# Mutating a minibinder against a VOC domain protein

The target is a VOC domain-containing protein from the Terrabacteria group, possibly a single domain of it.

Target sequence: MSVMTVPAINSVAWFEFGTNQPEKVKEFYGELFDWKYVLNTNTPGVTYHSVMTPGAQQPAGGVWDSEGGFPDYAVFYVVVQDVAATVARAERLGAEVLMAPVSDSAGFTFARLRDTAGNHFGVFSAPAR

The site spans β-strands and neighboring loops, mixing aromatic side chains with charged ones. The binder has 63 residues and three helices.

Starting sequence: SENKKLFKKYYKIIREKAAKKIKEQGKLSDEDRDKIILHISTLRFAYIAGAPLGFMDDLVKLL

A model of the two together, with the target as the first chain:
């Protein structure tokens, strides 16, 4: 699935766990919240499950098996209208910029921030159209 | 596809750099932990979004 329905501006578009214990993570949240998991066959050379939350029409996030090759994490991504403007505003609110806005050749723009309490998260914008 | 080939390339680079830092440090410094998380999660998210991954060339050099 390369095309997804983009959520409303300023909403959480995706969350992701990276973990060396993906079965524990999936079991915990599955039992607690009735999340379901679908093996993602589109990501080469990795074990990745998409997360279907109750009532969702499309995946809300993912669980990536690190196999011990990188630190455990949980992060989320917010879709925004203008990444540069959002980053500037976040800095005025006291955020730390971990990765300044970077754009790809198709016009996606990404940035990474740490909020005022120290939490790492991402923002992005899709190409204009 | 080109993006699948680029994903494999960058994933390998990031994994190898992370493994080296973990071996050298045992317990990663907060800074290196944050950098590794930043790079690996950016790669995966850009891939899910369908974004062309070429921009990762410059990003992985900073790790």
């Amino acid at each position: 699935m390369s095309v997804m329905t983009v959520p409303a501006i300023n909403s959480v578009a995706w969350f992701e766990f990276g973990t060396n214990q993906p079965e524990k993570v999936k079991e915990f949240y599955g039992e607690l919240f009735d999340w379901k998991y679908v093996l993602n066959t589109n990501t080469p050379g990795v074990t990745y499950h998409s997360v279907m939350t109750p009532g969702a029409q499309q995946p809300a996030g993912g669980v990536w098996d690190s196999e011990g090759g990188f630190p455990d994490y949980a992060v989320f991504y917010v879709v925004v209208q203008d990444v540069a403007a959002t980053v500037a505003r976040a800095e005025r609110l006291g955020a730390e910029v971990l990765m300044a806005p970077v754009s790809d050749s198709a016009g996606f723009t990404f940035a990474r921030l740490r909020d005022t309490a120290g939490n790492h998260f991402g923002v992005f914008s899709a190409p204009a159209r | 596809s080109e993006n699948k080939k680029l994903f494999k390339k960058y994933y390998k680079i990031i994994r190898e750099k992370a493994a080296k830092k973990i071996k050298e440090q045992g317990k990663l410094s907060d800074e290196d932990r944050d950098k590794i998380i930043l790079h690996i999660s950016t790669l995966r998210f850009a891939y899910i979004a369908g974004a062309p991954l070429g921009f990762m060339d410059d990003l992985v050099k900073l790790l």

All structures and binding effects described here are computed, and none has been measured. Each variant is built on and compared with the reference, the best design so far. Mutations always belong to the binder.

## R33F+Y47Q

Binder R33 lies against target P71 and hydrogen-bonds to the D72 backbone. Binder Y47 covers target T43 and P44 and bonds to the N42 backbone. The variant scores far below the starting design. F33 keeps the packing but loses the hydrogen bond, while Q47 does the reverse. Either loss could matter.

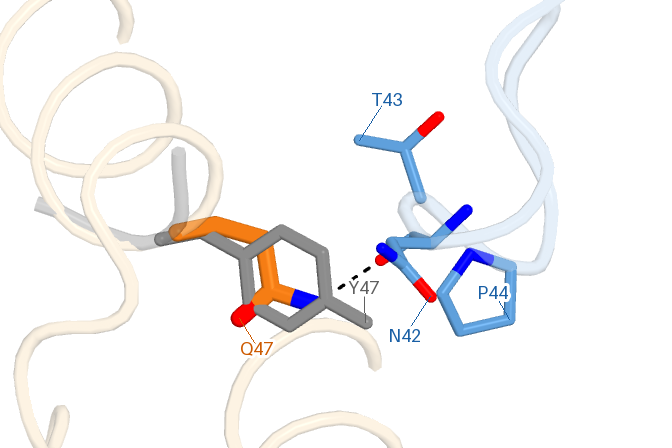
Y47Q, with the old side chain gray, the new one orange, and target N42, T43 and P44 blue. Throughout, dashed lines are the polar contacts of just the one model drawn; the text follows the consensus of the predictions, so the two can differ.

## A18S+H39A+T42S

A18, in helix 1, grazes target G69. In helix 2, H39 has no lasting contact, and T42 touches target M99 and hydrogen-bonds to R112. The combination is predicted to stabilize the complex and becomes the reference. S18 bonds to the target's G69 backbone and meets F70, A39 stays clear, and S42 keeps its bond while shifting toward target F110. The added hydroxyl at 18 may anchor helix 1, though its contribution is not isolated.

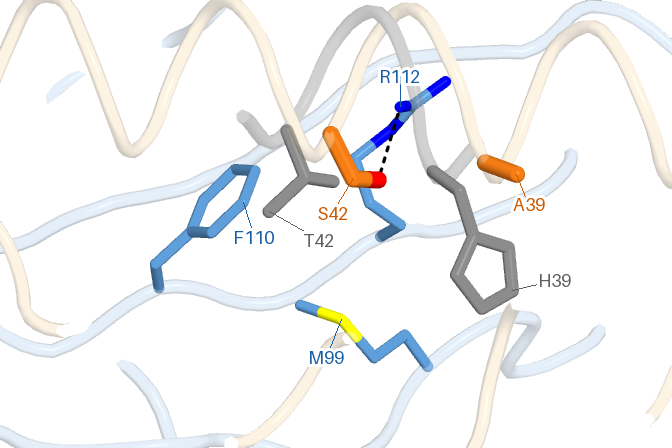
T42S and H39A, shown with target M99, F110 and R112.

## R15H+L59V

Binder R15 bonds to the target's S66 backbone, forms a salt bridge with E67 and touches F70. L59, in helix 3, rests on target M99. The variant scores about level and is not kept. H15 trades the polar links for contact with target G69 and F70, suggesting those links are dispensable. V59 still reaches M99.

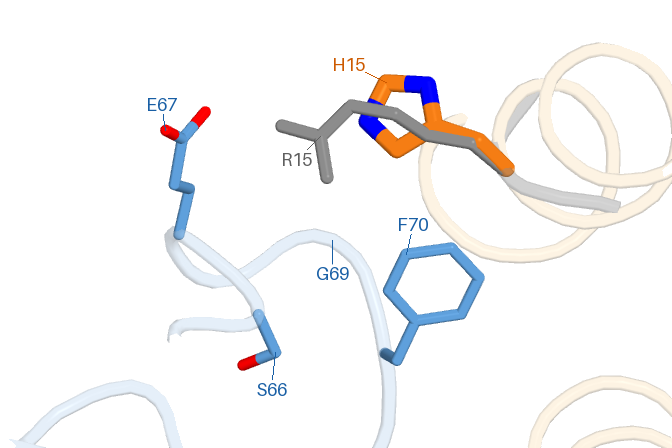
R15H beside target S66, E67, G69 and F70.

## R15M+I37P+P52A

Binder R15 engages target S66, E67 and F70; I37 sits against target P71, Y73 and H120; and loop residue P52 touches target D104. The mutations are predicted to destabilize the complex greatly. The binder shifts, with M15 on target W64 and G69, P37 on target F70 and Y73, and the A52 backbone bonded to target S105. Proline lacks the amide hydrogen a helix needs, so P37 is a plausible but unproven cause.

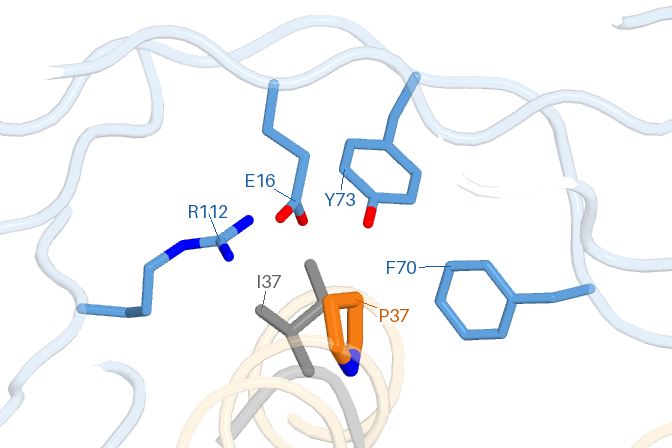
I37P, with the old binder overlaid on the new pose, near target E16, F70, Y73 and R112.

## K4D+R15H+R44K

Binder K4 touches target P44, and R15 engages target S66, E67 and F70. Binder R44 pairs with target E16 and lies along Y48 and W64. Predicted stability is about unchanged, so the reference stays. D4 still meets P44, and H15 meets G69 and F70. K44 keeps the salt bridge and packing and bonds to target Y73, so lysine apparently stands in for arginine.

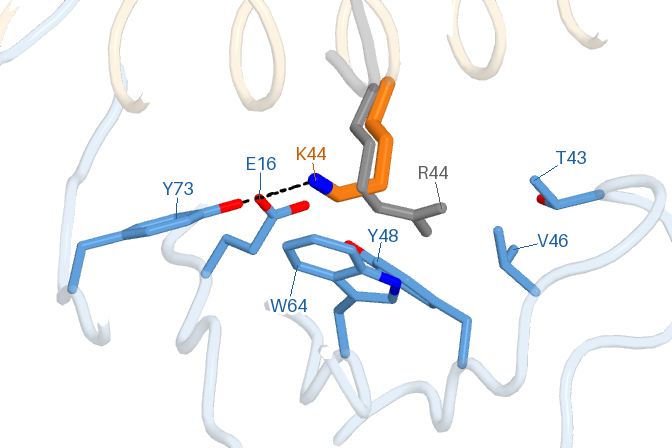
R44K among target E16, Y48, W64 and Y73.

## D30P

D30, early in helix 2, has no persistent target partner. The variant scores about the same and is set aside. P30 has no partner either, and a helix's first turn generally accommodates proline better than its middle.

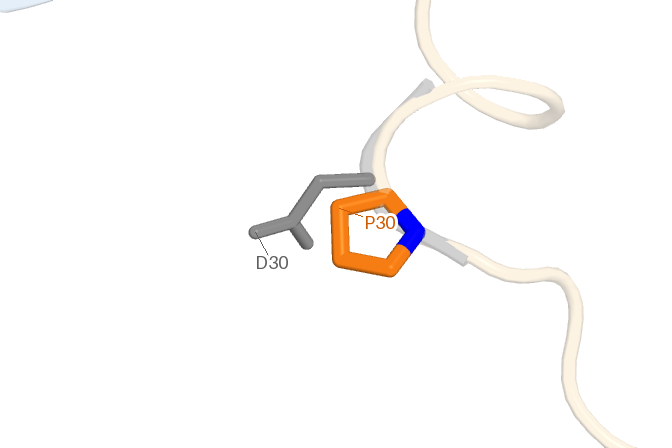
D30P, with no target residue near enough to draw.

## L38V+L59F

Binder L38 contacts target L98 and R112, while L59 contacts target M99. The pair scores level with the reference, which stands. The shorter V38 retains only L98, and F59 stays on M99. Both positions seem to tolerate hydrophobic side chains of different sizes.

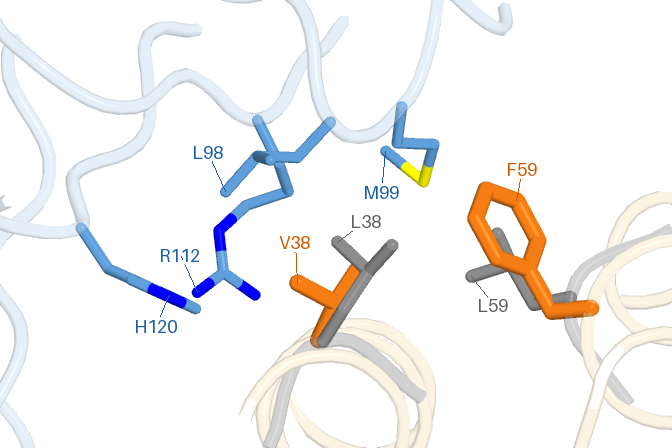
L38V and L59F with target L98, M99, R112 and H120.

## K8E

K8, in helix 1, leans on target P44. Reversing its charge leaves predicted stability essentially unchanged, and K8 is retained. E8 makes the same contact, which probably depends on the side chain's carbons more than its charge.

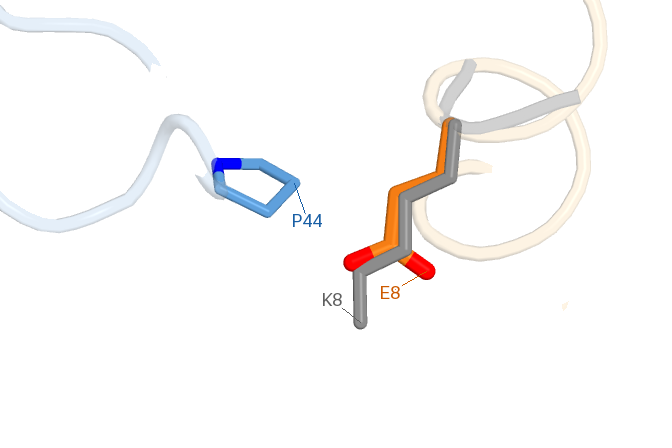
K8E next to target P44.

## Y47F

Binder Y47 bonds to the target's N42 backbone and covers T43 and P44. Without the hydroxyl, the variant scores about the same and is not adopted. F47 lies against all three residues, suggesting that the ring matters more than the hydrogen bond.

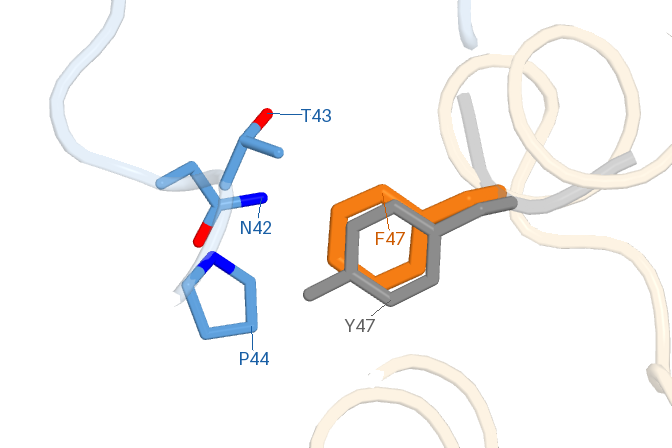
Y47F against target N42, T43 and P44.

## S18L+D34Q+F55W

Binder S18 bonds to target G69 and touches F70; D34 pairs with target R114 and bonds to H120; F55 rests on target M99 and V102. The variant scores far below the reference. L18 keeps only F70, Q34 merely brushes R114, and W55 adds target F110. Lost polar contacts or added bulk could be responsible.

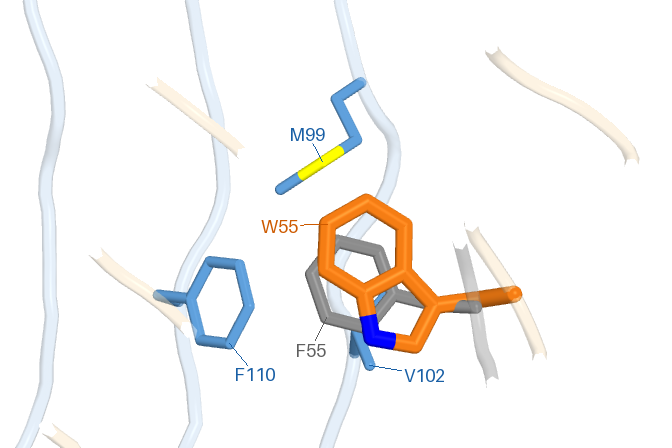
F55W with target M99, V102 and F110.

## K8Y+R44Y

Binder K8 touches target P44, and R44 spans target E16, Y48 and W64. Little change in stability is predicted, and the reference holds. Y8 bonds to the target's P44 backbone and touches V46. Y44 gives up the E16 salt bridge and lies against target V46, Y48 and W64, hinting that packing can replace charge here.

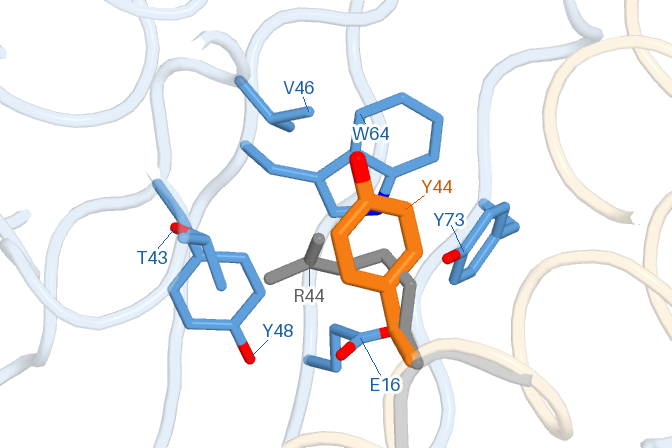
R44Y among target E16, V46, Y48 and W64.

## F45Y+Y47L

Binder F45 nestles among target W14, Y77, F108, F110 and F124, while Y47 holds the target's N42–P44 loop. The pair scores below the reference. Y45 keeps the same neighbors, but L47 retains only T43. The cost may come from placing a hydroxyl in a largely nonpolar pocket, removing the ring at 47, or both.

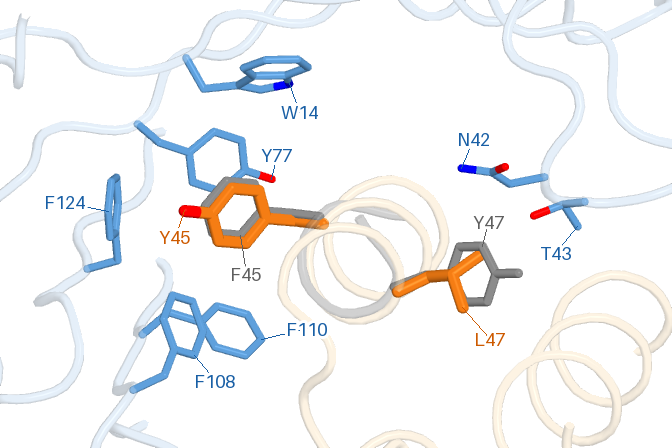
F45Y and Y47L with target W14, N42, T43, Y77, F108, F110 and F124.

## I40V

I40, midway along helix 2, sits against target W64, F70 and Y73. Removing one methyl group is predicted to stabilize the complex, and V40 is carried forward. It touches the same rings, while binder F7 gains contact with target W64. A smaller side chain may seat more comfortably, but the contacts do not clearly explain the gain.

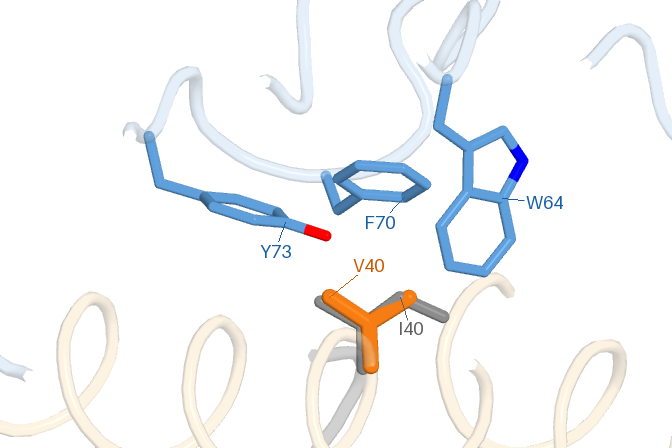
I40V against target W64, F70 and Y73.

## I36F

Binder I36 touches target F70 and P71. The variant scores about even with the new reference and is dropped. F36 contacts only P71, so the larger ring apparently finds no extra surface to cover.

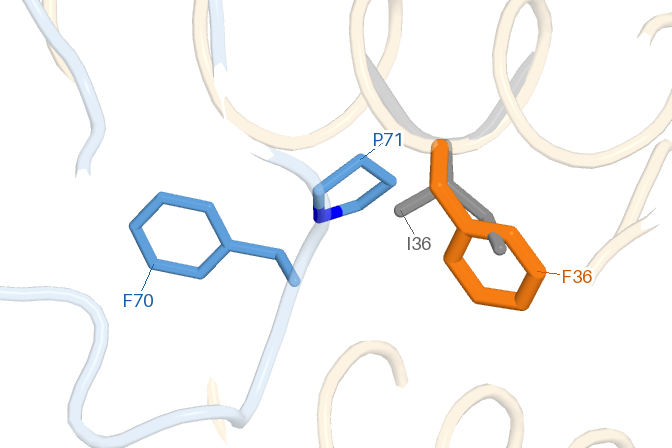
I36F beside target F70 and P71.

## Y11I+S42E+R44K

Binder Y11 covers target V46, W64 and F70. S42 touches target F110 and bonds to R112, while R44 now bonds to target T43 and lies along Y48 and W64. A large destabilization is predicted. I11 loses V46, E42 trades F110 for M99 and forms a salt bridge with R112, and K44 keeps its partners and adds target E16. Lysine at 44 is tolerated in an earlier combination, so suspicion falls on the lost ring at 11 or the larger, charged residue at 42.

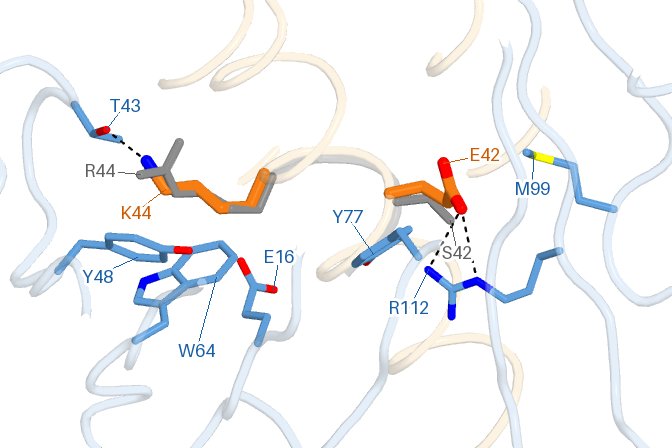
R44K and S42E with target E16, T43, Y48, W64, M99 and R112.

## D34S+R44L

Binder D34 forms a salt bridge with target R114 and bonds to H120. R44 bonds to target T43 and flanks Y48 and W64. The variant scores above the reference and replaces it. S34 keeps just the H120 bond, and L44 fits against target E16, Y48 and W64. Leucine may cover those rings without the cost of burying a charge, though neither mutation is tested alone.

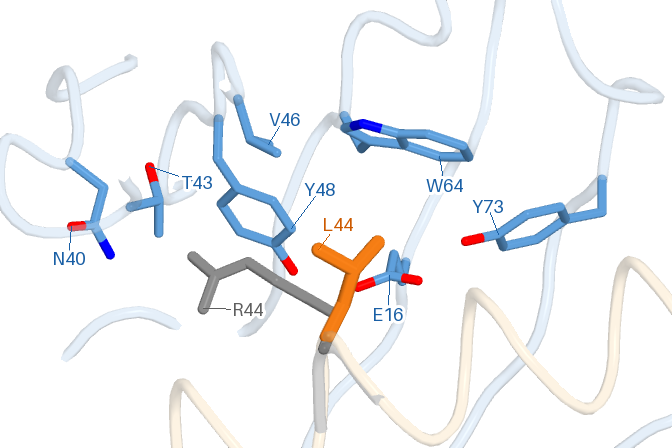
R44L among target E16, T43, Y48 and W64.

## I14L

I14, in helix 1, rests on target F70. The swap scores about the same and is not retained. L14 reaches that ring too, so the position of the side-chain branch seems unimportant.

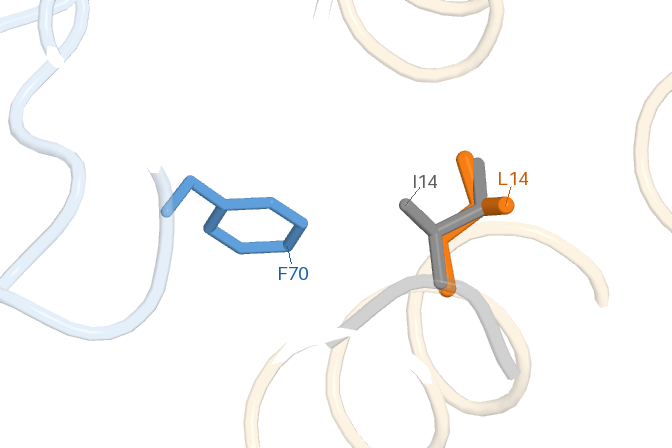
I14L next to target F70.

## A19L

Binder A19 only just reaches target G69. Predicted stability hardly moves, and alanine stays. L19 makes fuller contact with G69, but binder I22 loses target F70, which may offset it.

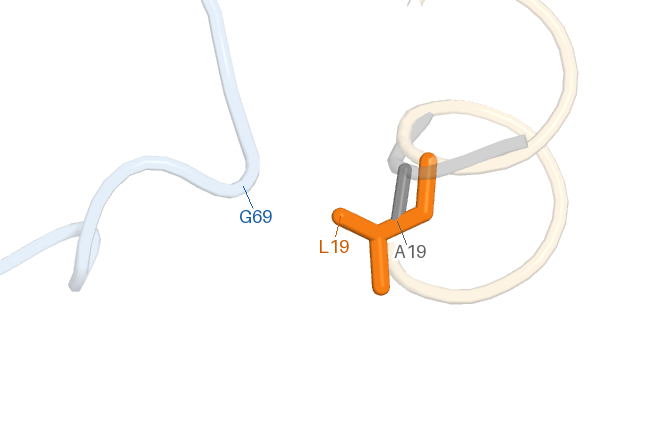
A19L next to target G69.

## S18E+F45D+Y47F

Binder S18 bonds to target G69 and touches F70; F45 sits among target M1, W14, Y77, F110 and F124; Y47 holds the target's N42–P44 loop. The variant scores far below the reference, and its placement is too uncertain to assign contacts. With Y47F neutral on an earlier reference, a carboxylate in the aromatic pocket is the likeliest cause, though S18E may contribute.

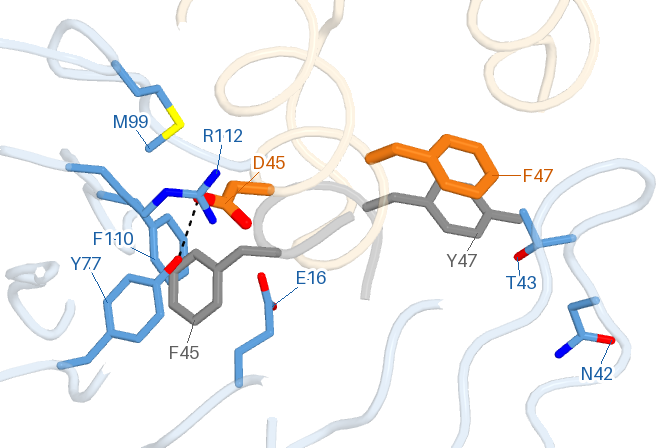
F45D and Y47F with target N42, T43, Y77 and F110.

## The final design and what the target wants

The best design is the reference established by D34S+R44L, which carries A18S+D34S+H39A+I40V+T42S+R44L in all. It scores far above the start, and its interface is predicted with confidence.

Final sequence: SENKKLFKKYYKIIREKSAKKIKEQGKLSDEDRSKIILAVSSLLFAYIAGAPLGFMDDLVKLL

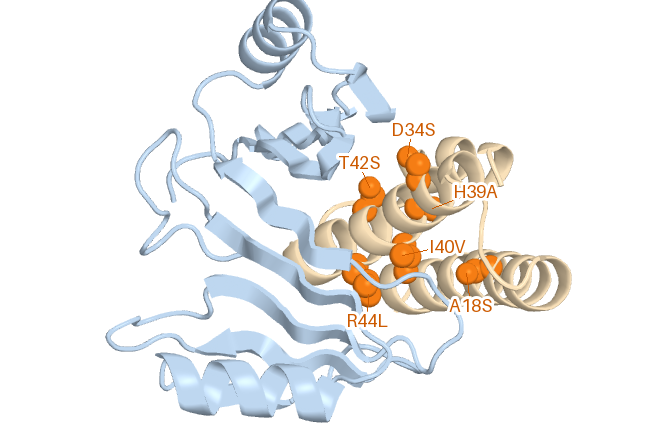
The final complex, with the target pale blue, the binder pale orange and side chains that differ from the start as orange spheres.

The predictions favor a largely hydrophobic helix 2 laid across the target's aromatic surface. Binder F45 fills the pocket of target W14, Y77, F110 and F124, and I37 covers target P71 and Y73. Valine is preferred to isoleucine at 40, position 44 packs against target Y48 and W64 without needing a charge, and either tyrosine or phenylalanine serves at 47. From the flanking helices, Y11 covers target W64 and F70, and F55 covers target M99 and V102.

Around this core, the favored combinations put serines at binder positions 18, 34 and 42, hydrogen-bonded to target G69, H120 and R112 respectively, and keep R33 bonded to the target's D72 backbone. Binder positions 8, 14, 19, 30, 36 and 59 appear permissive.

The changes to avoid are inferred from combined mutations: proline in the middle of helix 2, polarity or charge at 45, larger residues at 18 or 42, and loss of the rings at 11 or 47. Overall, the predictions favor well-fitted packing and small hydrogen-bonding side chains over added salt bridges.